User: I have a nanobody designed against a bacterial DUF6292 domain-containing protein.

Target: MDPDPDLDFDDAPTRGLQRYVKAVAVELGLAGECTYADPGPPATAYLAVDGNLPSFPDRDLALQWDEEYGWAAAVETRSGEPPIVISYLGGDVLSTPAAVAAFLAALLHDAHPGDPRPIRLRAYGAADDFVDRLSTYPP

Starting nanobody: EVQLVESGGGLVQPGRSLTLSCAASGFTISGLFLGWYRQAPGKQRELVAAIYDEYPTYADSVKGRFTISRDNAKNSIYLQMNSLRPEDTALYYCAAKRVLRPRETYWGQGTQVTVSS

Co-folded model of the target and the binder:
Amino acid sequence: MDPDPDLDFDDAPTRGLQRYVKAVAVELGLAGECTYADPGPPATAYLAVDGNLPSFPDRDLALQWDEEYGWAAAVETRSGEPPIVISYLGGDVLSTPAAVAAFLAALLHDAHPGDPRPIRLRAYGAADDFVDRLSTYPP
Amino acid sequence: EVQLVESGGGLVQPGRSLTLSCAASGFTISGLFLGWYRQAPGKQRELVAAIYDEYPTYADSVKGRFTISRDNAKNSIYLQMNSLRPEDTALYYCAAKRVLRPRETYWGQGTQVTVSS
């Protein structure tokens, strides 16, 4: 049931991703089963949010993250169709948990934070500090 | 007893400034989503400005004119309103809530702001 201990020896960026996503989930008050992280490439994450946007009262709300576009809020659609992205947080691809929480809170309370247009914050494989920042993300 | 008490409203001429204050008692504001809402006669209550941690958000109609802030040590929230317009006339409410529990909202009683010649 548990994976082989040697199979749990993930590289530092993968462990950092898990810590980062957990930190965001904790800030939002979400339980672990509401979260999912995939080291990629490209790295992605997903948080199921308990709540609904006023404009979409009958659609499940989620926060999505990927290492190129950062955080986005999306509403679920019919089975087999992709979610509809409502807004991208923008800025730092590793936005602080508080910044992500503020983004979500503003959406839930009829503000219009972020930008509905996707803006690529960084490219996968870029010569930047992303891998180092993720690898050293605090526990 | 949990309370939010607004103050600082009044009658002012267009183009002038006011500062609204909201004092919280019976709970701490740190870690909460804090907001100022307003309701004009015959209209629905609308968000004016909100702050979570250090991150403010503003309604488009007030961006550049209003500034929300908080002082955790004084357990208080503020709204600086500059360049006031007649359409800013409303009853202004302070609110505190958890991000994912919108039905657990603490509301103040409101303070009236009237912008008129």

How does it sit on the target?

Reply: It lies along the target helix running from Ala98 to Leu108 and the loop that follows, with each chain numbered sequentially, not by an antibody scheme. CDR2 covers the helix's alanine-rich face and hydrogen-bonds to target Glu27 and Thr96. CDR1 and CDR3 meet around target Ala105 and His109, while framework Leu47 touches target Ala111. All structures and outcomes here are computed predictions, not laboratory measurements.

User: What does Y52L do to the nanobody?

Reply: Binder Tyr52, in CDR2, hydrogen-bonds to target Glu27 and rests against Ala101 and Ala102. With leucine, predicted binding is reduced, so the start remains the running best. The mutant has no reliable pose, but leucine lacks both the hydroxyl and the flat ring, and either loss could matter.

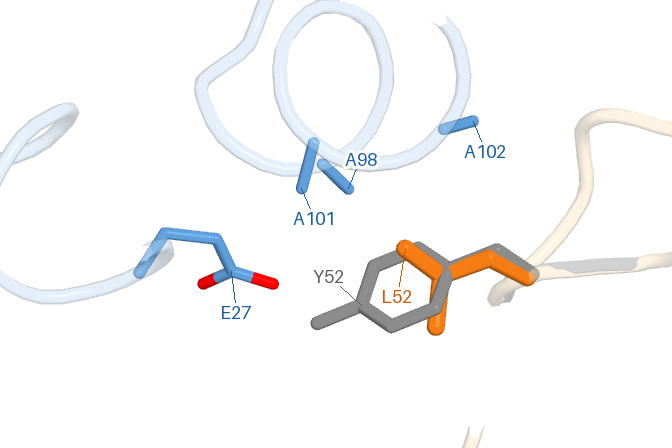
Y52L is overlaid on the earlier pose near target Glu27, Ala101 and Ala102, with the old side chain gray, the new one orange and target residues blue. Each close-up shows one of several predicted models, with close polar atoms joined by dashes; the description keeps to bonds found in a majority of the models.

User: What about V99I?

Reply: Binder Val99, in CDR3, touches target Leu104 and Ala105. The mutant is expected to be a stronger binder and becomes the running best. Isoleucine keeps both contacts and adds target Ala101, although binder Leu100 loses target Leu28 and Leu30. The extra carbon probably fills out this hydrophobic patch.

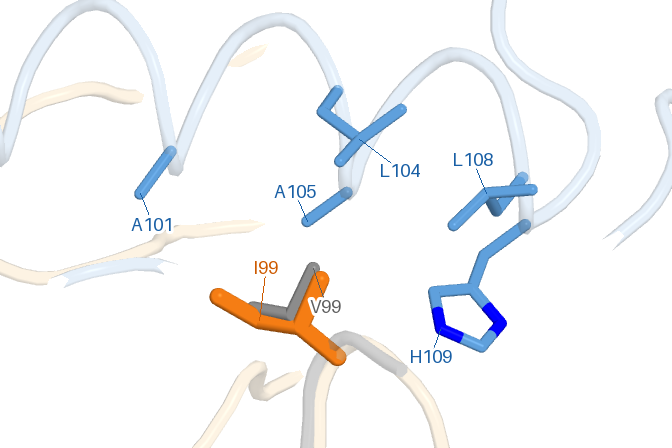
V99I is shown beside target Ala101, Leu104 and Ala105.

User: And I99D at the same position?

Reply: Binder Ile99 lies against target Ala101, Leu104 and Ala105. Aspartate brings a large predicted loss, so isoleucine stays. No dependable pose emerges, plausibly because a charged group would have to shed water to sit on a nonpolar surface.

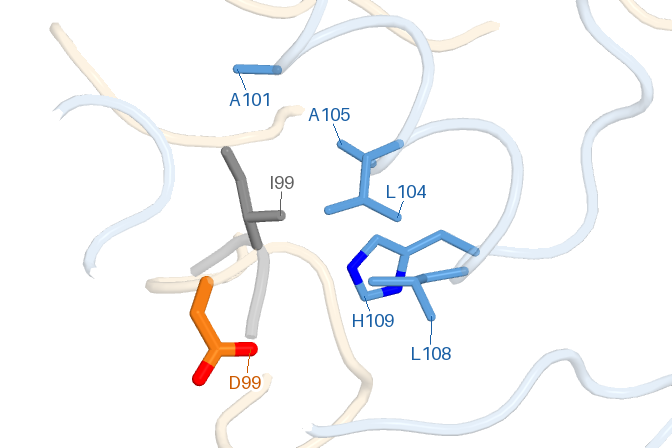
I99D is overlaid on the earlier pose near target Ala101, Leu104 and Ala105.

User: How does F33Y fare?

Reply: Binder Phe33, in CDR1, covers target Ala105, Ala106 and His109 in the running best. Predicted binding is improved, and Tyr33 is carried forward. It touches the same residues, while binder Thr57 loses its packing with target Ala106 and binder Lys97 its hydrogen bond to target His109. These contacts do not explain the gain.

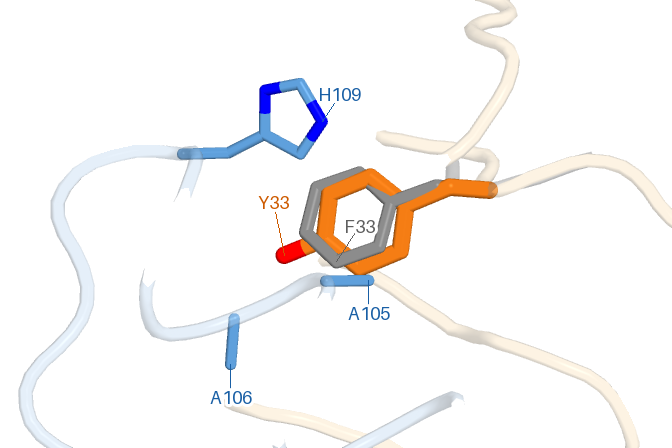
F33Y is shown with target Ala105, Ala106 and His109.

User: What happens with Y52V?

Reply: Binder Tyr52 now spans target Ala98, Ala101 and Ala102 and still bonds to Glu27. Valine is predicted to weaken binding sharply and is not kept. The nanobody cannot be placed with confidence; valine is probably too short to cover the alanines, and its side chain cannot hydrogen-bond.

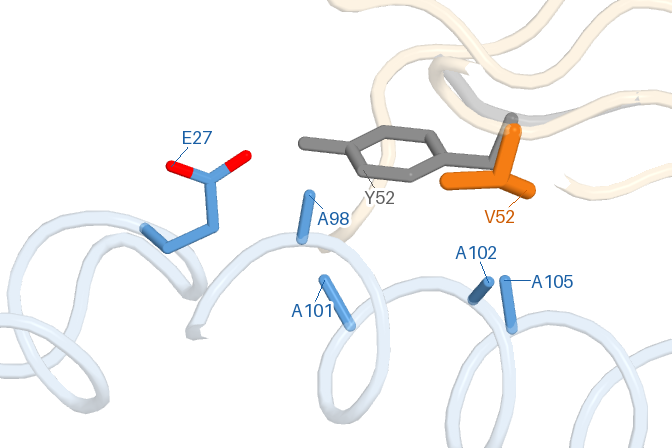
Y52V is overlaid on the earlier pose near target Glu27, Ala98, Ala101 and Ala102.

User: And T57Y?

Reply: Binder Thr57, in CDR2, only grazes target Ala106 and Ala111. Tyrosine is expected to enhance affinity and joins the running best. It settles against target Ala111 and His112 and hydrogen-bonds to the His112 backbone. The longer side chain seems to bridge a gap to this loop.

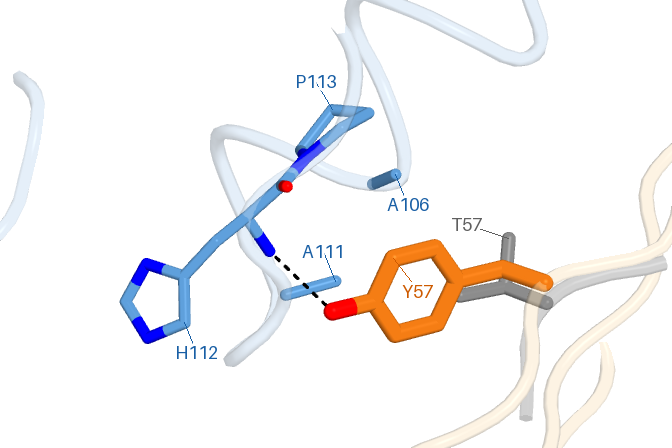
T57Y is shown with target Ala106, Ala111 and His112.

User: What does I99L change?

Reply: Binder Ile99 contacts target Ala101, Leu104 and Ala105, and its backbone bonds to target His109. The result is a predicted loss, so Ile99 remains. Leucine retains the backbone bond but trades target Leu104 for Leu28, leaving binder Leu100 to pick up Leu104. Since the two side chains are isomers, the difference likely lies in where they branch.

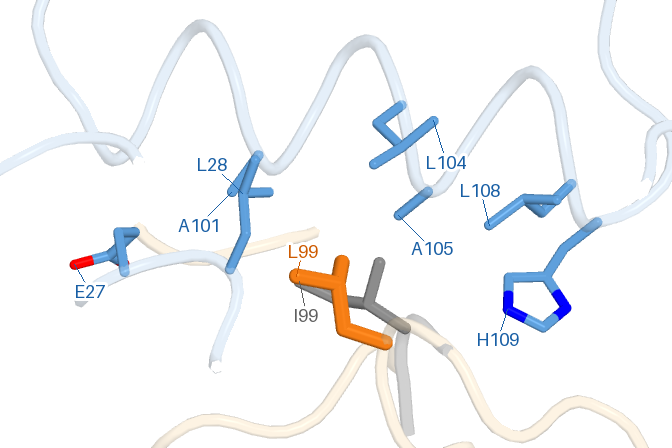
I99L is shown among target Leu28, Ala101, Leu104, Ala105 and His109.

User: How about I99E?

Reply: This again replaces the isoleucine lying on target Ala101, Leu104 and Ala105. The mutant is expected to be a far weaker binder and is set aside. Its pose is uncertain, but the parallel with aspartate suggests that this patch disfavors a carboxylate at either length.

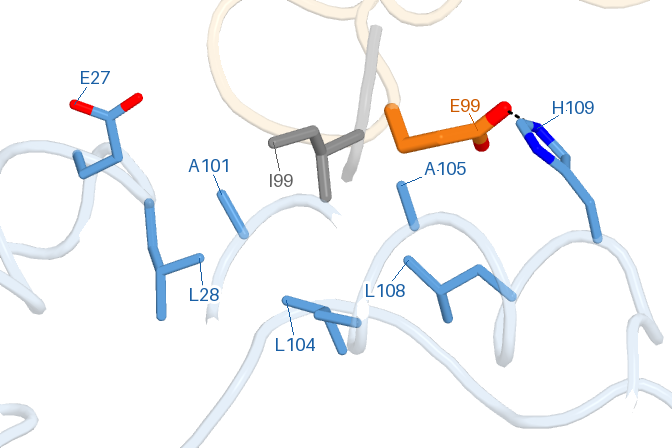
I99E is shown near target Ala101, Leu104 and Ala105.

User: What comes of Y57L?

Reply: Binder Tyr57 leans on target Ala111 and His112 and bonds to the latter's backbone. Predicted binding is greatly reduced, so tyrosine stays. Leucine touches target Ala106 and Ala111 but misses His112. Binder Tyr33 also loses target Ala106, and framework Tyr37 and Leu47 lose their hydrogen bond and packing, respectively, with target Asp110. Hydrophobic contact alone apparently cannot replace tyrosine's reach and hydroxyl.

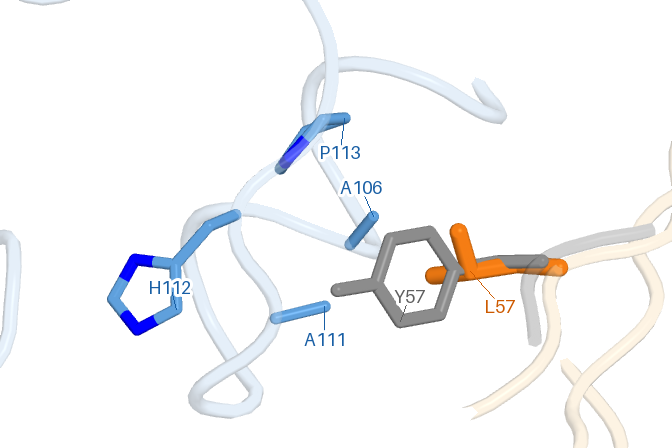
Y57L is shown with target Ala106, Ala111 and His112.

User: And R98G?

Reply: Binder Arg98, in CDR3, hydrogen-bonds to target His109 through its own backbone. Glycine is predicted to strengthen binding, making this the running best. The backbone bond survives, and binder Leu100 gains contact with target Val49. Glycine's flexibility may let the loop settle more comfortably, with no side-chain contact to give up.

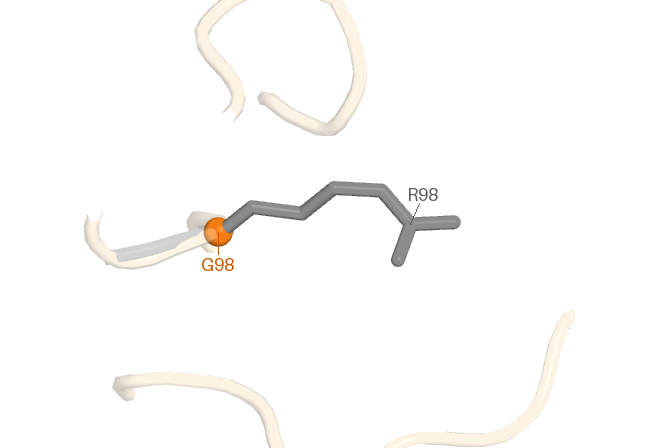
R98G is shown with no target residue close enough to be drawn.

User: What does Y57T do in this background?

Reply: It restores the starting residue where binder Tyr57 holds target Ala111 and His112. The predicted loss is large, and Tyr57 is retained. Threonine merely brushes target Ala106 and Ala111, while contact with target Leu104 passes from binder Ile99 to Leu100. As with leucine, losing the hold on target His112 is the likely cost.

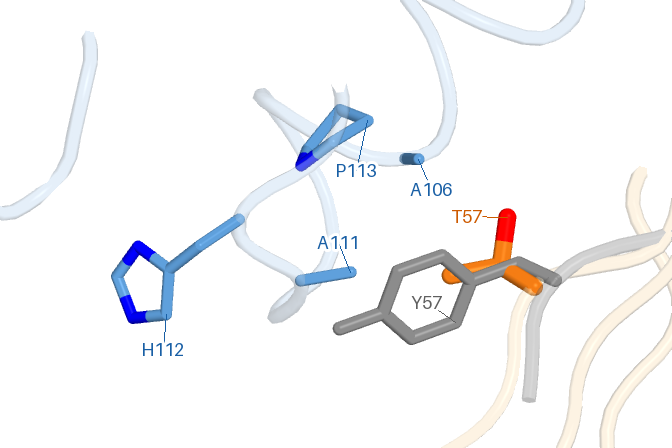
Y57T is shown beside target Ala106, Ala111 and His112.

User: What about Y52W?

Reply: Binder Tyr52 links target Glu27 with Ala98, Ala101 and Ala102. Tryptophan is expected to reduce affinity severely, so the running best stands. There is no trustworthy pose to inspect. An aromatic ring alone seems insufficient: the larger indole may fit poorly, and it lacks tyrosine's hydroxyl.

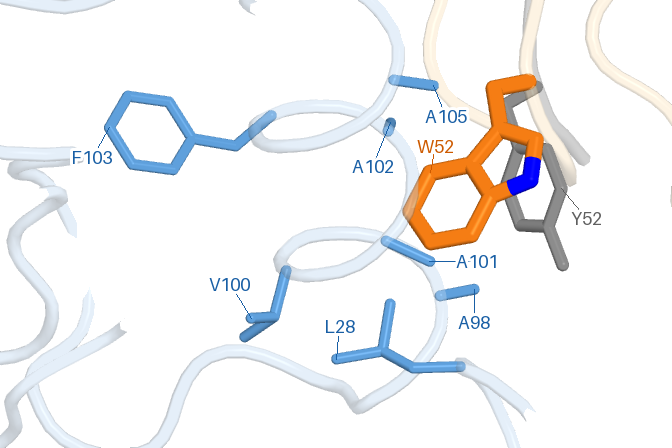
Y52W is overlaid on the earlier pose near target Ala98, Ala101 and Ala102.

User: How does D53S compare?

Reply: Binder Asp53, in CDR2, sits against target Ala98. Predicted binding is essentially unchanged, and aspartate stays. Serine only skims that alanine, which suggests the contact contributes little.

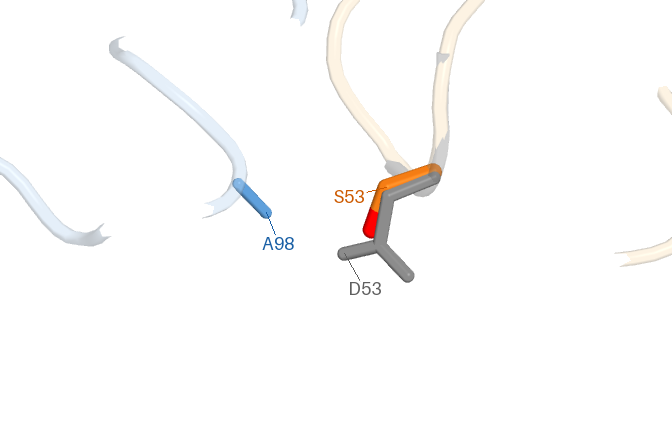
D53S is shown beside target Ala98.

User: And E104D?

Reply: Binder Glu104, in CDR3, has no consistent contact with the target. Expected affinity is about the same, so glutamate is kept. Aspartate makes no lasting contact either, and probably matters little because it preserves the charge outside the interface.

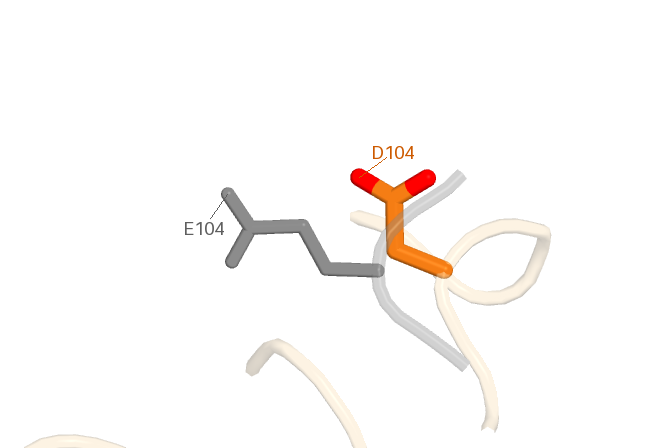
E104D is shown with no target residue near enough to be drawn.

User: What is the effect of K97Y?

Reply: Binder Lys97, in CDR3, lies against target His109 and forms a salt bridge with Asp110. Tyrosine is predicted to weaken binding substantially and is dropped. It still touches target His109, but the salt bridge disappears and binder Leu100 loses target Leu30. A neutral ring probably cannot make up for the charge pairing.

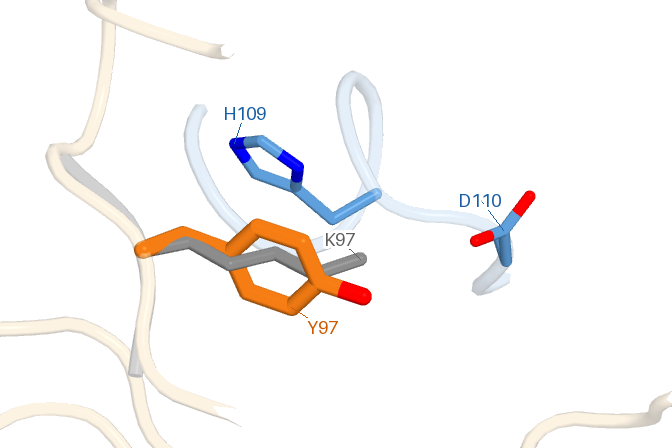
K97Y is shown with target His109 and Asp110.

User: What about Y33N?

Reply: Binder Tyr33 covers target Ala105, Ala106 and His109. This mutant is expected to be a much weaker binder, so Tyr33 remains. Asparagine scarcely reaches target Ala105 and His109. Binder Leu47 gains target His109, and binder Tyr57 gains target Ala105 and Ala106, but framework Tyr37 and Leu47 both let go of target Asp110. The neighbors appear to shift toward the space the ring left, without compensating for it.

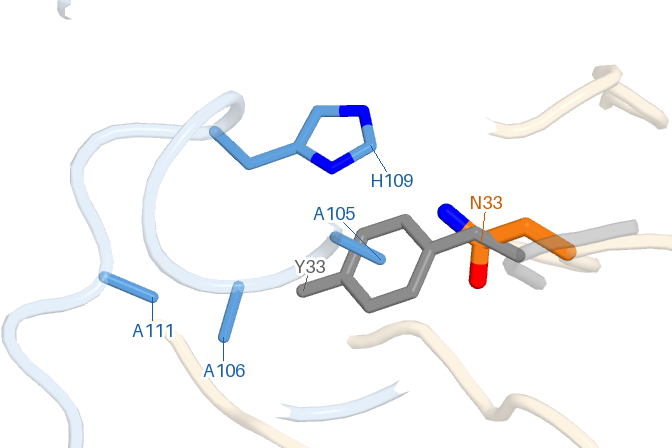
Y33N is shown with target Ala105, Ala106 and His109.

User: And Y52R?

Reply: Binder Tyr52 bonds to target Glu27 while covering Ala98, Ala101 and Ala102. Arginine gives a large predicted loss, leaving the running best as it is. No convincing pose results. Although arginine could in principle pair with glutamate, its flexible, charged side chain probably suits the alanine surface poorly.

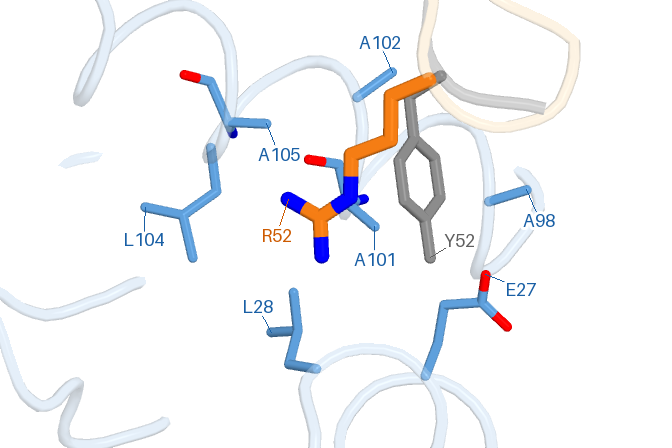
Y52R is overlaid on the earlier pose near target Glu27, Ala98, Ala101 and Ala102.

User: Which design ranks highest overall?

Reply: The F33Y/T57Y/R98G/V99I mutant does. Its predicted binding is greatly improved over the start, and its interface is modelled with confidence.

Its sequence is: EVQLVESGGGLVQPGRSLTLSCAASGFTISGLYLGWYRQAPGKQRELVAAIYDEYPYYADSVKGRFTISRDNAKNSIYLQMNSLRPEDTALYYCAAKGILRPRETYWGQGTQVTVSS

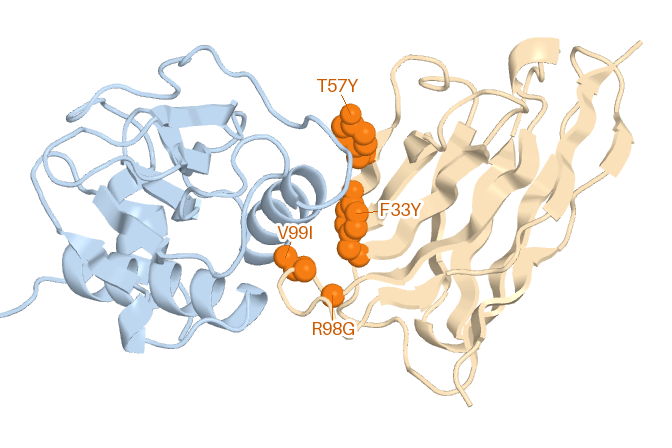
The whole complex shows the target in pale blue and the binder in pale orange, with side chains that differ from the start as orange spheres.

User: What does this target want from a binder?

Reply: The predictions favor rings and well-fitted hydrophobic side chains over the alanine-rich helix, with polar partners at its edges. Binder position 52 prefers tyrosine, which covers alanines while bonding to target Glu27; leucine, valine, tryptophan and arginine all rank lower. Binder position 57 also prefers tyrosine, which reaches target His112 where threonine and leucine do not. Binder position 33 favors a ring over target Ala105, Ala106 and His109, with tyrosine ahead of phenylalanine and far ahead of asparagine.

In CDR3, the predictions favor Lys97 opposite target Asp110, glycine over arginine at 98, and isoleucine over valine or leucine at 99. The backbones of binder Gly98 and Ile99 both bond to target His109. Binder Tyr37, Leu47, Tyr55 and Leu100 also line the modelled interface, though no mutation tests them, while positions 53 and 104 tolerate the modest changes tried.

The changes to avoid, by these predictions, are replacing the binder's Tyr52, removing the ring at 33 or 57, giving up the salt bridge at 97, and putting a negative charge at 99.